Scientist: The target is the 30S ribosomal protein S8p from Candidatus Micrarchaeota, or possibly one domain of it. The site spans one face of a helix, neighboring strands and their loops, and the binder is a helical minibinder of 66 residues.

The target sequence is MVDKVADAINTIKTNERIGRVECDVPSNKLIKSILEILKSNNYIEGFEEFSVRYKKFLKIKLSNKINGIGVIKPRFTVSKSNMTKYEEMYIPSKDFGMLVISTTEGLLTNKEARAKNIGGSLIMYIY

The starting design is SDAERRRRARRILAIIRAYADRYENDPDERRRRDAQQILELAERALVGQAYMVFEDLLDIVEEDLQ

Backbone model:
Amino acid sequence: MVDKVADAINTIKTNERIGRVECDVPSNKLIKSILEILKSNNYIEGFEEFSVRYKKFLKIKLSNKINGIGVIKPRFTVSKSNMTKYEEMYIPSKDFGMLVISTTEGLLTNKEARAKNIGGSLIMYIY
Amino acid sequence: SDAERRRRARRILAIIRAYADRYENDPDERRRRDAQQILELAERALVGQAYMVFEDLLDIVEEDLQ
Repeated sequence: MVDKVADAINTIKTNERIGRVECDVPSNKLIKSILEILKSNNYIEGFEEFSVRYKKFLKIKLSNKINGIGVIKPRFTVSKSNMTKYEEMYIPSKDFGMLVISTTEGLLTNKEARAKNIGGSLIMYIY
Repeated sequence: SDAERRRRARRILAIIRAYADRYENDPDERRRRDAQQILELAERALVGQAYMVFEDLLDIVEEDLQ
């Protein structure tokens, strides 16, 4: 039952909701990629990786700018032709919030995937 | 369930507290520093409900207690 992405997103959601300024999650390549997108889109202030012995963790600096966040299950396949369906389902509008999509070029937002005209697997939403 | 995850996290924290007490005066400075870091991280994780952190910390602690 270990869904590390879902656990990390729930940790962010919980700590944002209770007003914490930071939280910790286990480090993972996919989670780091997600956090880069969140930082680039100003949903978090940043994050730092640190180690305790052979285990790696991420310290996430929260900024109280997340109104909603969640993983999307199953990871639906999306493309230019059906992107709007998922935008309407998960975020207030295509310009308020974003979807994160796993593509052959890495993780992209819905806006980036449209601009590049590529599809992928839907991972999560945030607004 | 969240209640089960919280109960497990509290059990792990109790183990971590005992571990930190045991190594508080260990002659190896690295061991003392690691034990303190592990305890501090576990205490923050309980407040923030970051339950997966506890599993990684338990792995380390169990190895040291072997």

How do they meet?

Colleague: Every structure and outcome here is computed, and none is measured. Binder helices 2 and 3 lie against target strand residues including D24, F50, V52 and F57, and reach its R53, Y54 and K55. The binder also touches the target helix at D7, T14 and N15.

Scientist: What does D to L at position 59, in binder helix 3, do?

Colleague: It is predicted to leave binding about the same. D59 packs against the target's K55 and forms a salt bridge with it, whereas leucine only grazes Y54 and K55. That charge pair seems dispensable on its own. The starting sequence remains the working design.

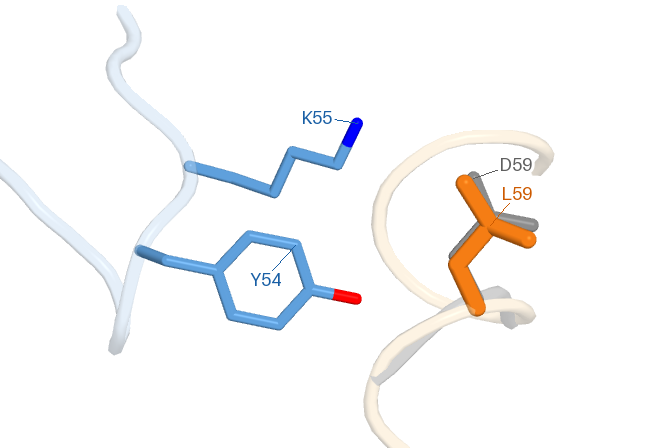
D to L at position 59 near target Y54 and K55, with the old side chain gray, the new one orange and target residues blue. Throughout, dashed lines are the polar contacts of just the one model drawn; a bond that most other predictions lack is treated as absent in the text.

Scientist: And D to M at position 56, in the same helix?

Colleague: The calculation has no real preference, so D56 stays. Methionine gives up the salt bridge to target K55, still rests on K55 and F57, and reaches P26. Extra nonpolar contact may offset the lost charge pair.

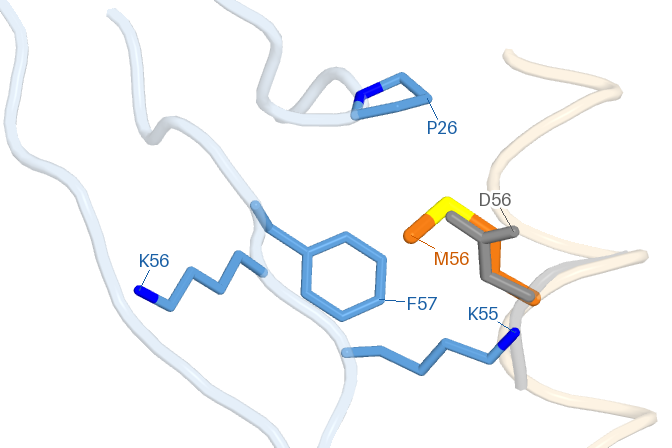
D to M at position 56, with target P26, K55 and F57.

Scientist: How about L to Y at position 41, in helix 2?

Colleague: That is predicted to be harmless, without being helpful. Leucine lies against target D24, F50 and F57; tyrosine hydrogen-bonds to D24 and lies against F50 and V52. Helix 3 gains some packing, but binder Q37 and I38 lose target V52, and binder R44 loses its salt bridge to D24. It looks like an even trade, and L41 stays.

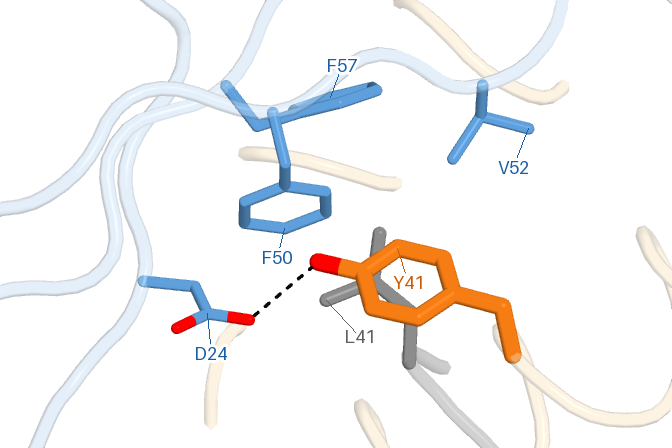
L to Y at position 41, with target D24, F50, V52 and F57.

Scientist: What about L to A at position 41?

Colleague: This design is expected to be a weaker binder and is set aside. Alanine makes no steady contact where leucine touches three target residues, and binder Q49 also slips off target T14. A methyl group is probably too short to cover the two phenylalanines.

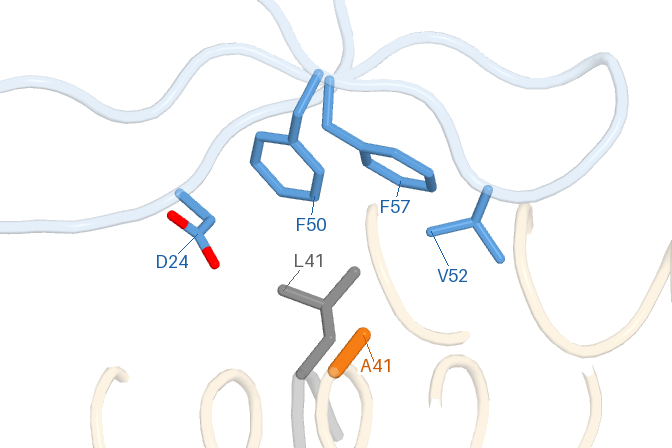
L to A at position 41, with target D24, F50, V52 and F57.

Scientist: And L to H at position 41?

Colleague: It is strongly disfavored by the calculation, which gives no reliable bound arrangement, so there are no new contacts to compare. Since tyrosine is tolerated, a ring alone is unlikely to be the trouble. Histidine's more polar ring may be a poor partner for target F50 and F57. Leucine remains.

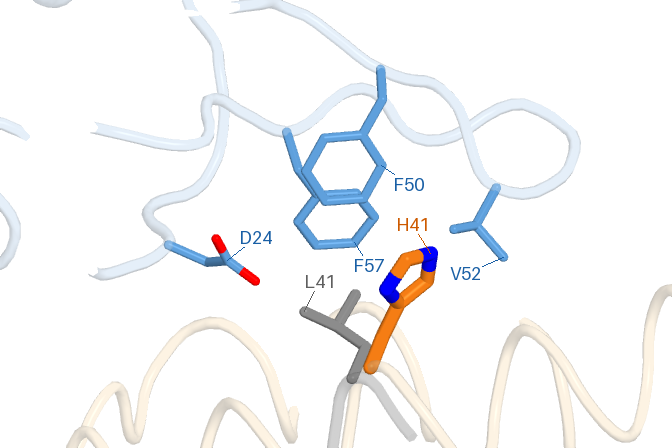
L to H at position 41, with target D24, F50, V52 and F57.

Scientist: What happens with L to Y at position 57, in helix 3?

Colleague: The design is predicted to bind much more weakly and is dropped. Binder L57 sits against target F57, while the tyrosine version cannot be placed with confidence. Perhaps this spot has no room for a longer, rigid side chain with a hydroxyl.

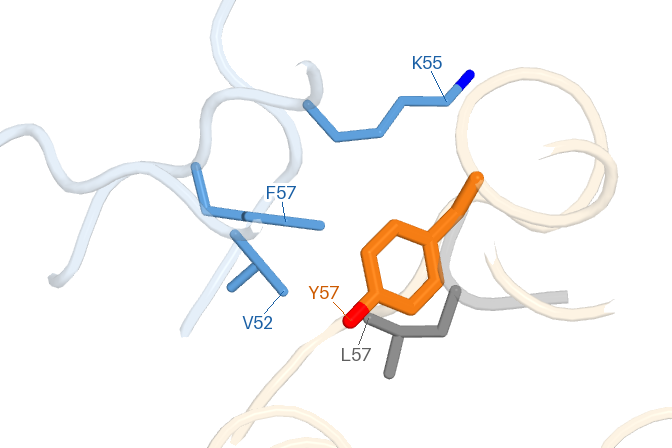
L to Y at position 57, overlaid on the earlier design's pose, with target V52, K55 and F57.

Scientist: How does R to Y at position 44, in helix 2, fare?

Colleague: It is predicted to bind more tightly and becomes the working design. Arginine forms a salt bridge with target D24. Y44 instead packs against target R20 and E22, hydrogen-bonds to the backbone of E22, and uses its own backbone to hydrogen-bond to R20. The ring probably suits the carbon stretches of those long side chains, which together with the hydrogen bonds could outweigh the lost charge pair.

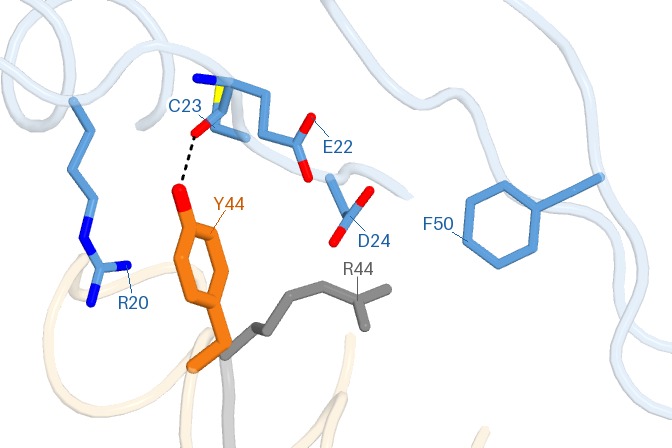
R to Y at position 44, with target R20, E22 and D24.

Scientist: With Y44 in place, what about Q to L at position 37, also in helix 2?

Colleague: Predicted binding hardly moves. In this working design, glutamine only brushes target F50, S51 and V52. Leucine makes a nonpolar contact with V52, but binder L41 loses its contact with target D24, which may cancel the benefit. Q37 is retained.

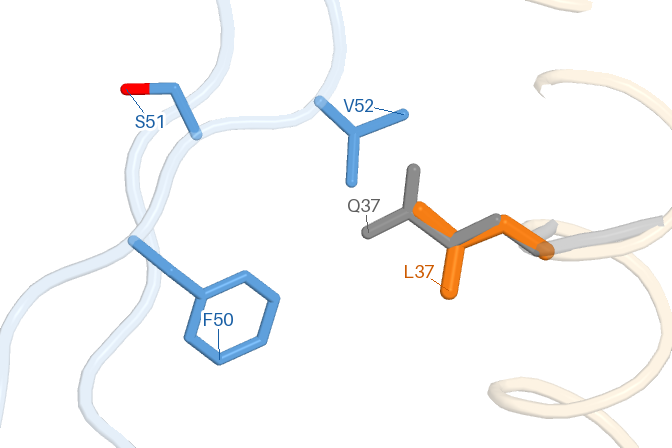
Q to L at position 37, with target F50, S51 and V52.

Scientist: And D to P at position 56, in helix 3?

Colleague: The calculation favors it, and it joins Y44 in the working design. Proline loses the salt bridge to target K55 but keeps the packing on K55 and F57. Nearby, binder M52 gains contact with target V25, and binder V53 with target D24. Methionine also removes the charge here, to no advantage, so proline's compact, rigid ring may be what seats the helix better.

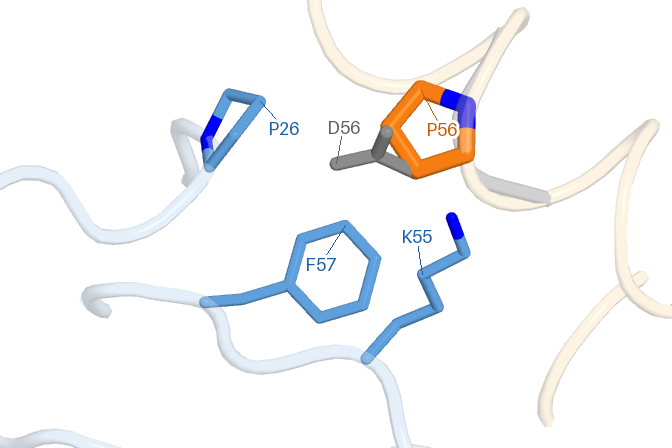
D to P at position 56, with target P26, K55 and F57.

Scientist: What does D to Y at position 34, in helix 2, do?

Colleague: It is predicted to be very harmful, so D34 stays. The aspartate packs against target R53 and forms a salt bridge with it; with tyrosine, no trustworthy complex emerges. The lost charge, the added bulk or both could be responsible.

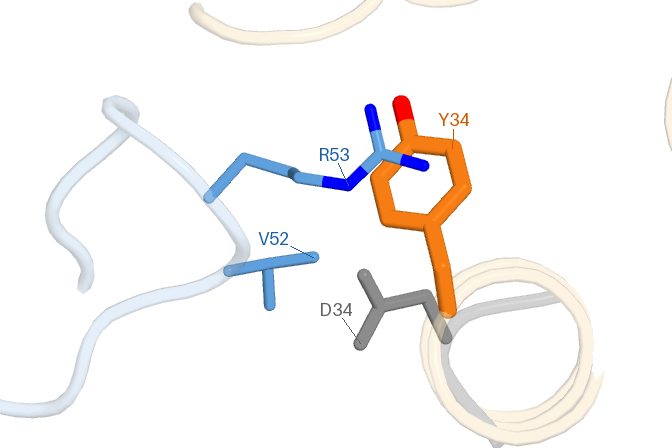
D to Y at position 34, overlaid on the earlier design's pose, with target V52 and R53.

Scientist: How about R to K at position 31, in that helix?

Colleague: This is expected to be neither a stronger nor a weaker binder, and R31 is kept. Both side chains are positive and only skim target R53, so little changes chemically.

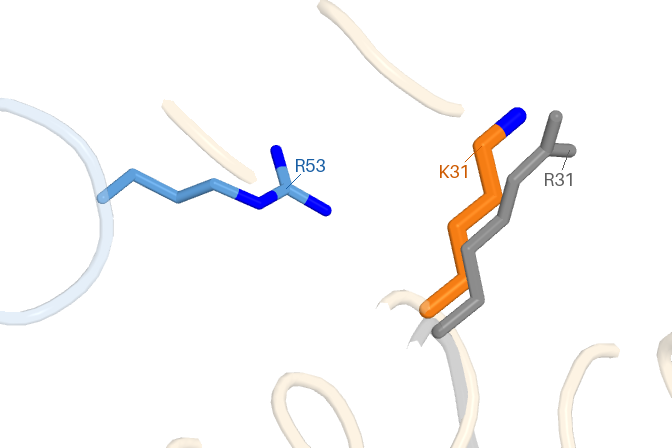
R to K at position 31, with target R53.

Scientist: And M to G at position 52, in helix 3?

Colleague: This design is expected to be a stronger binder, so G52 is carried forward with Y44 and P56. Methionine packs against target K4, D7, A8, V25 and P26, while glycine scarcely reaches D7 and P26. The contacts don't explain the gain. Relief of crowding is one possibility.

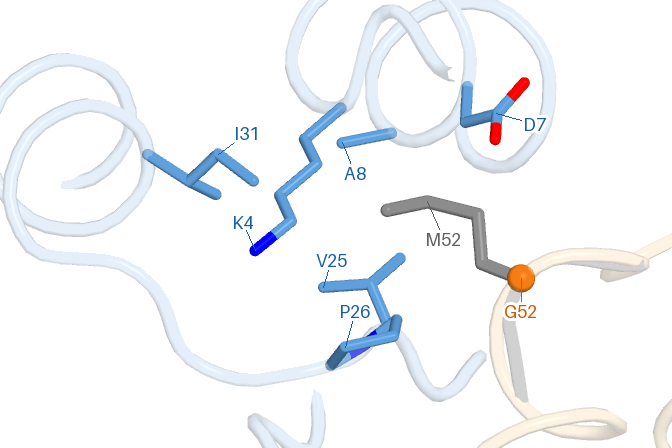
M to G at position 52, with target K4, D7, A8, V25 and P26.

Scientist: What about A to G at position 50, in the loop between helices 2 and 3?

Colleague: The substitution is predicted to be harmless but is not adopted. Alanine rests on target T11 and glycine only grazes it, suggesting that the methyl group contributes little.

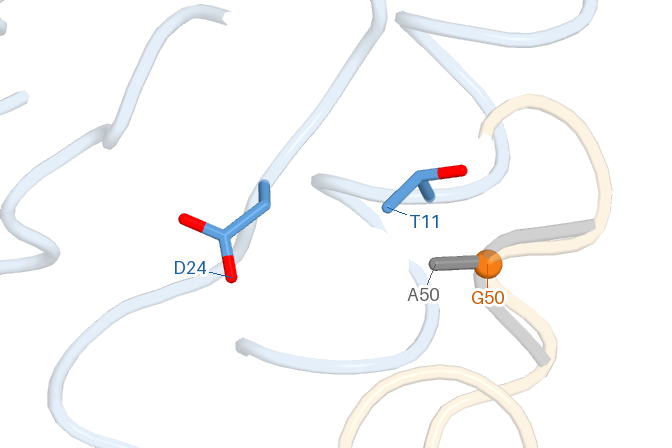
A to G at position 50, with target T11 and D24.

Scientist: And A to N at position 50?

Colleague: It is predicted to bind far more weakly, so alanine stays. Asparagine keeps the packing on target T11 and adds hydrogen bonds to T11 and the backbone of D24, but binder V53 loses contact with target V25. With alanine and glycine both tolerated, the larger polar group may be wedging the surfaces apart. New hydrogen bonds need not repay disturbed packing.

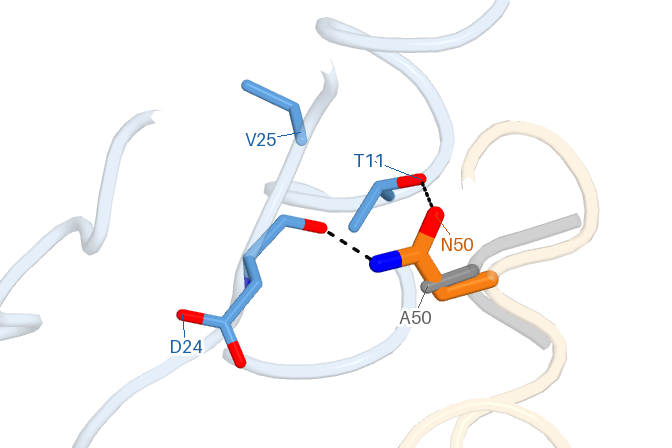
A to N at position 50, with target T11, D24 and V25.

Scientist: How does Q to K at position 49, in the same loop, turn out?

Colleague: The calculation rates the two about equally, leaving Q49 in place. Both pack against target T14, probably through their carbon chains, so the end group seems to matter little.

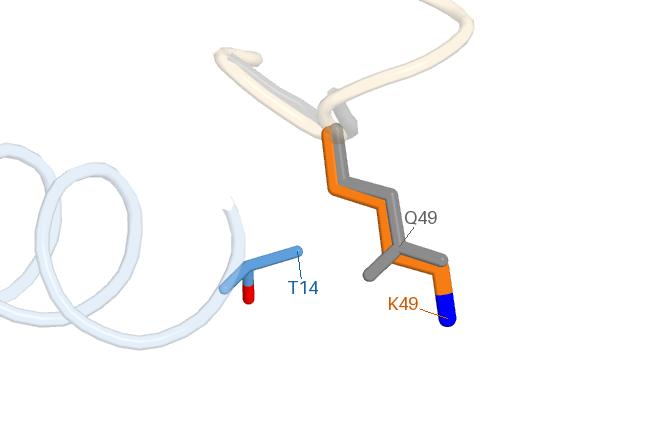
Q to K at position 49, with target T14.

Scientist: And E to F at position 63, in helix 3?

Colleague: No appreciable change in binding is predicted, and E63 stays. Glutamate packs against target Y54 and hydrogen-bonds to it, while phenylalanine finds no lasting contact. That interaction appears to be optional.

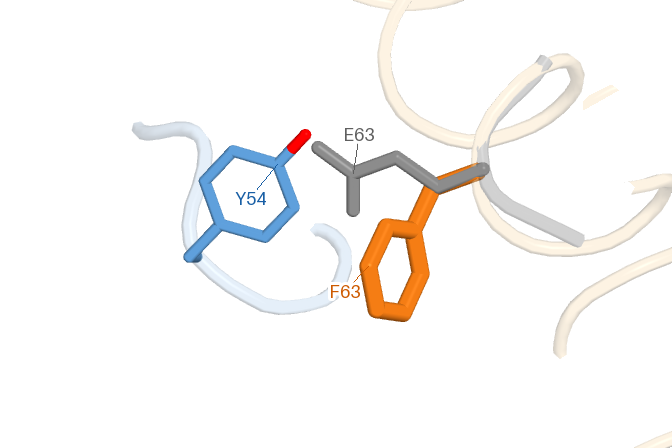
E to F at position 63, with target Y54.

Scientist: Which design is best overall?

Colleague: The one combining R to Y at position 44, D to P at position 56 and M to G at position 52. It is predicted to bind much more tightly than the start, with a confidently modelled interface.

Its sequence is SDAERRRRARRILAIIRAYADRYENDPDERRRRDAQQILELAEYALVGQAYGVFEPLLDIVEEDLQ

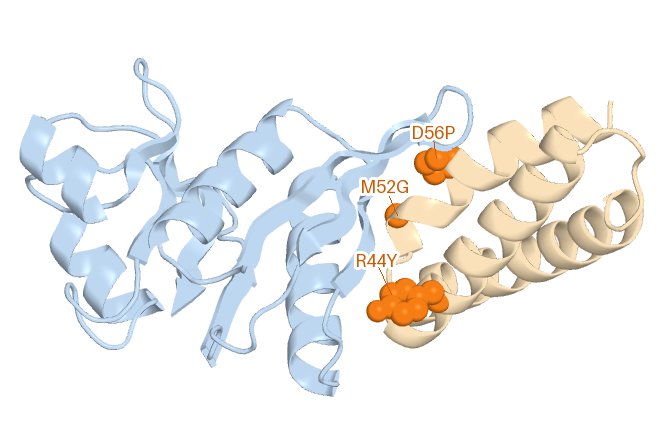
The whole final complex, with the target pale blue, the binder pale orange and side chains that differ from the start as orange spheres.

Scientist: So what does this target want from a binder?

Colleague: The predictions favor nonpolar cover for its strands: leucine or tyrosine at binder position 41, against target F50, and leucine at 57, against target F57. Binder I38, V53 and I60 extend that packing, though no substitution tests them. Around it, they favor tyrosine at 44 against target R20 and E22, aspartate at 34 facing target R53, proline at 56, glycine at 52, and alanine or glycine at 50. Binder positions 31, 37, 49, 59 and 63 each tolerate the substitution tried. The calculation argues against alanine or histidine at 41, tyrosine at 34 or 57, and asparagine at 50.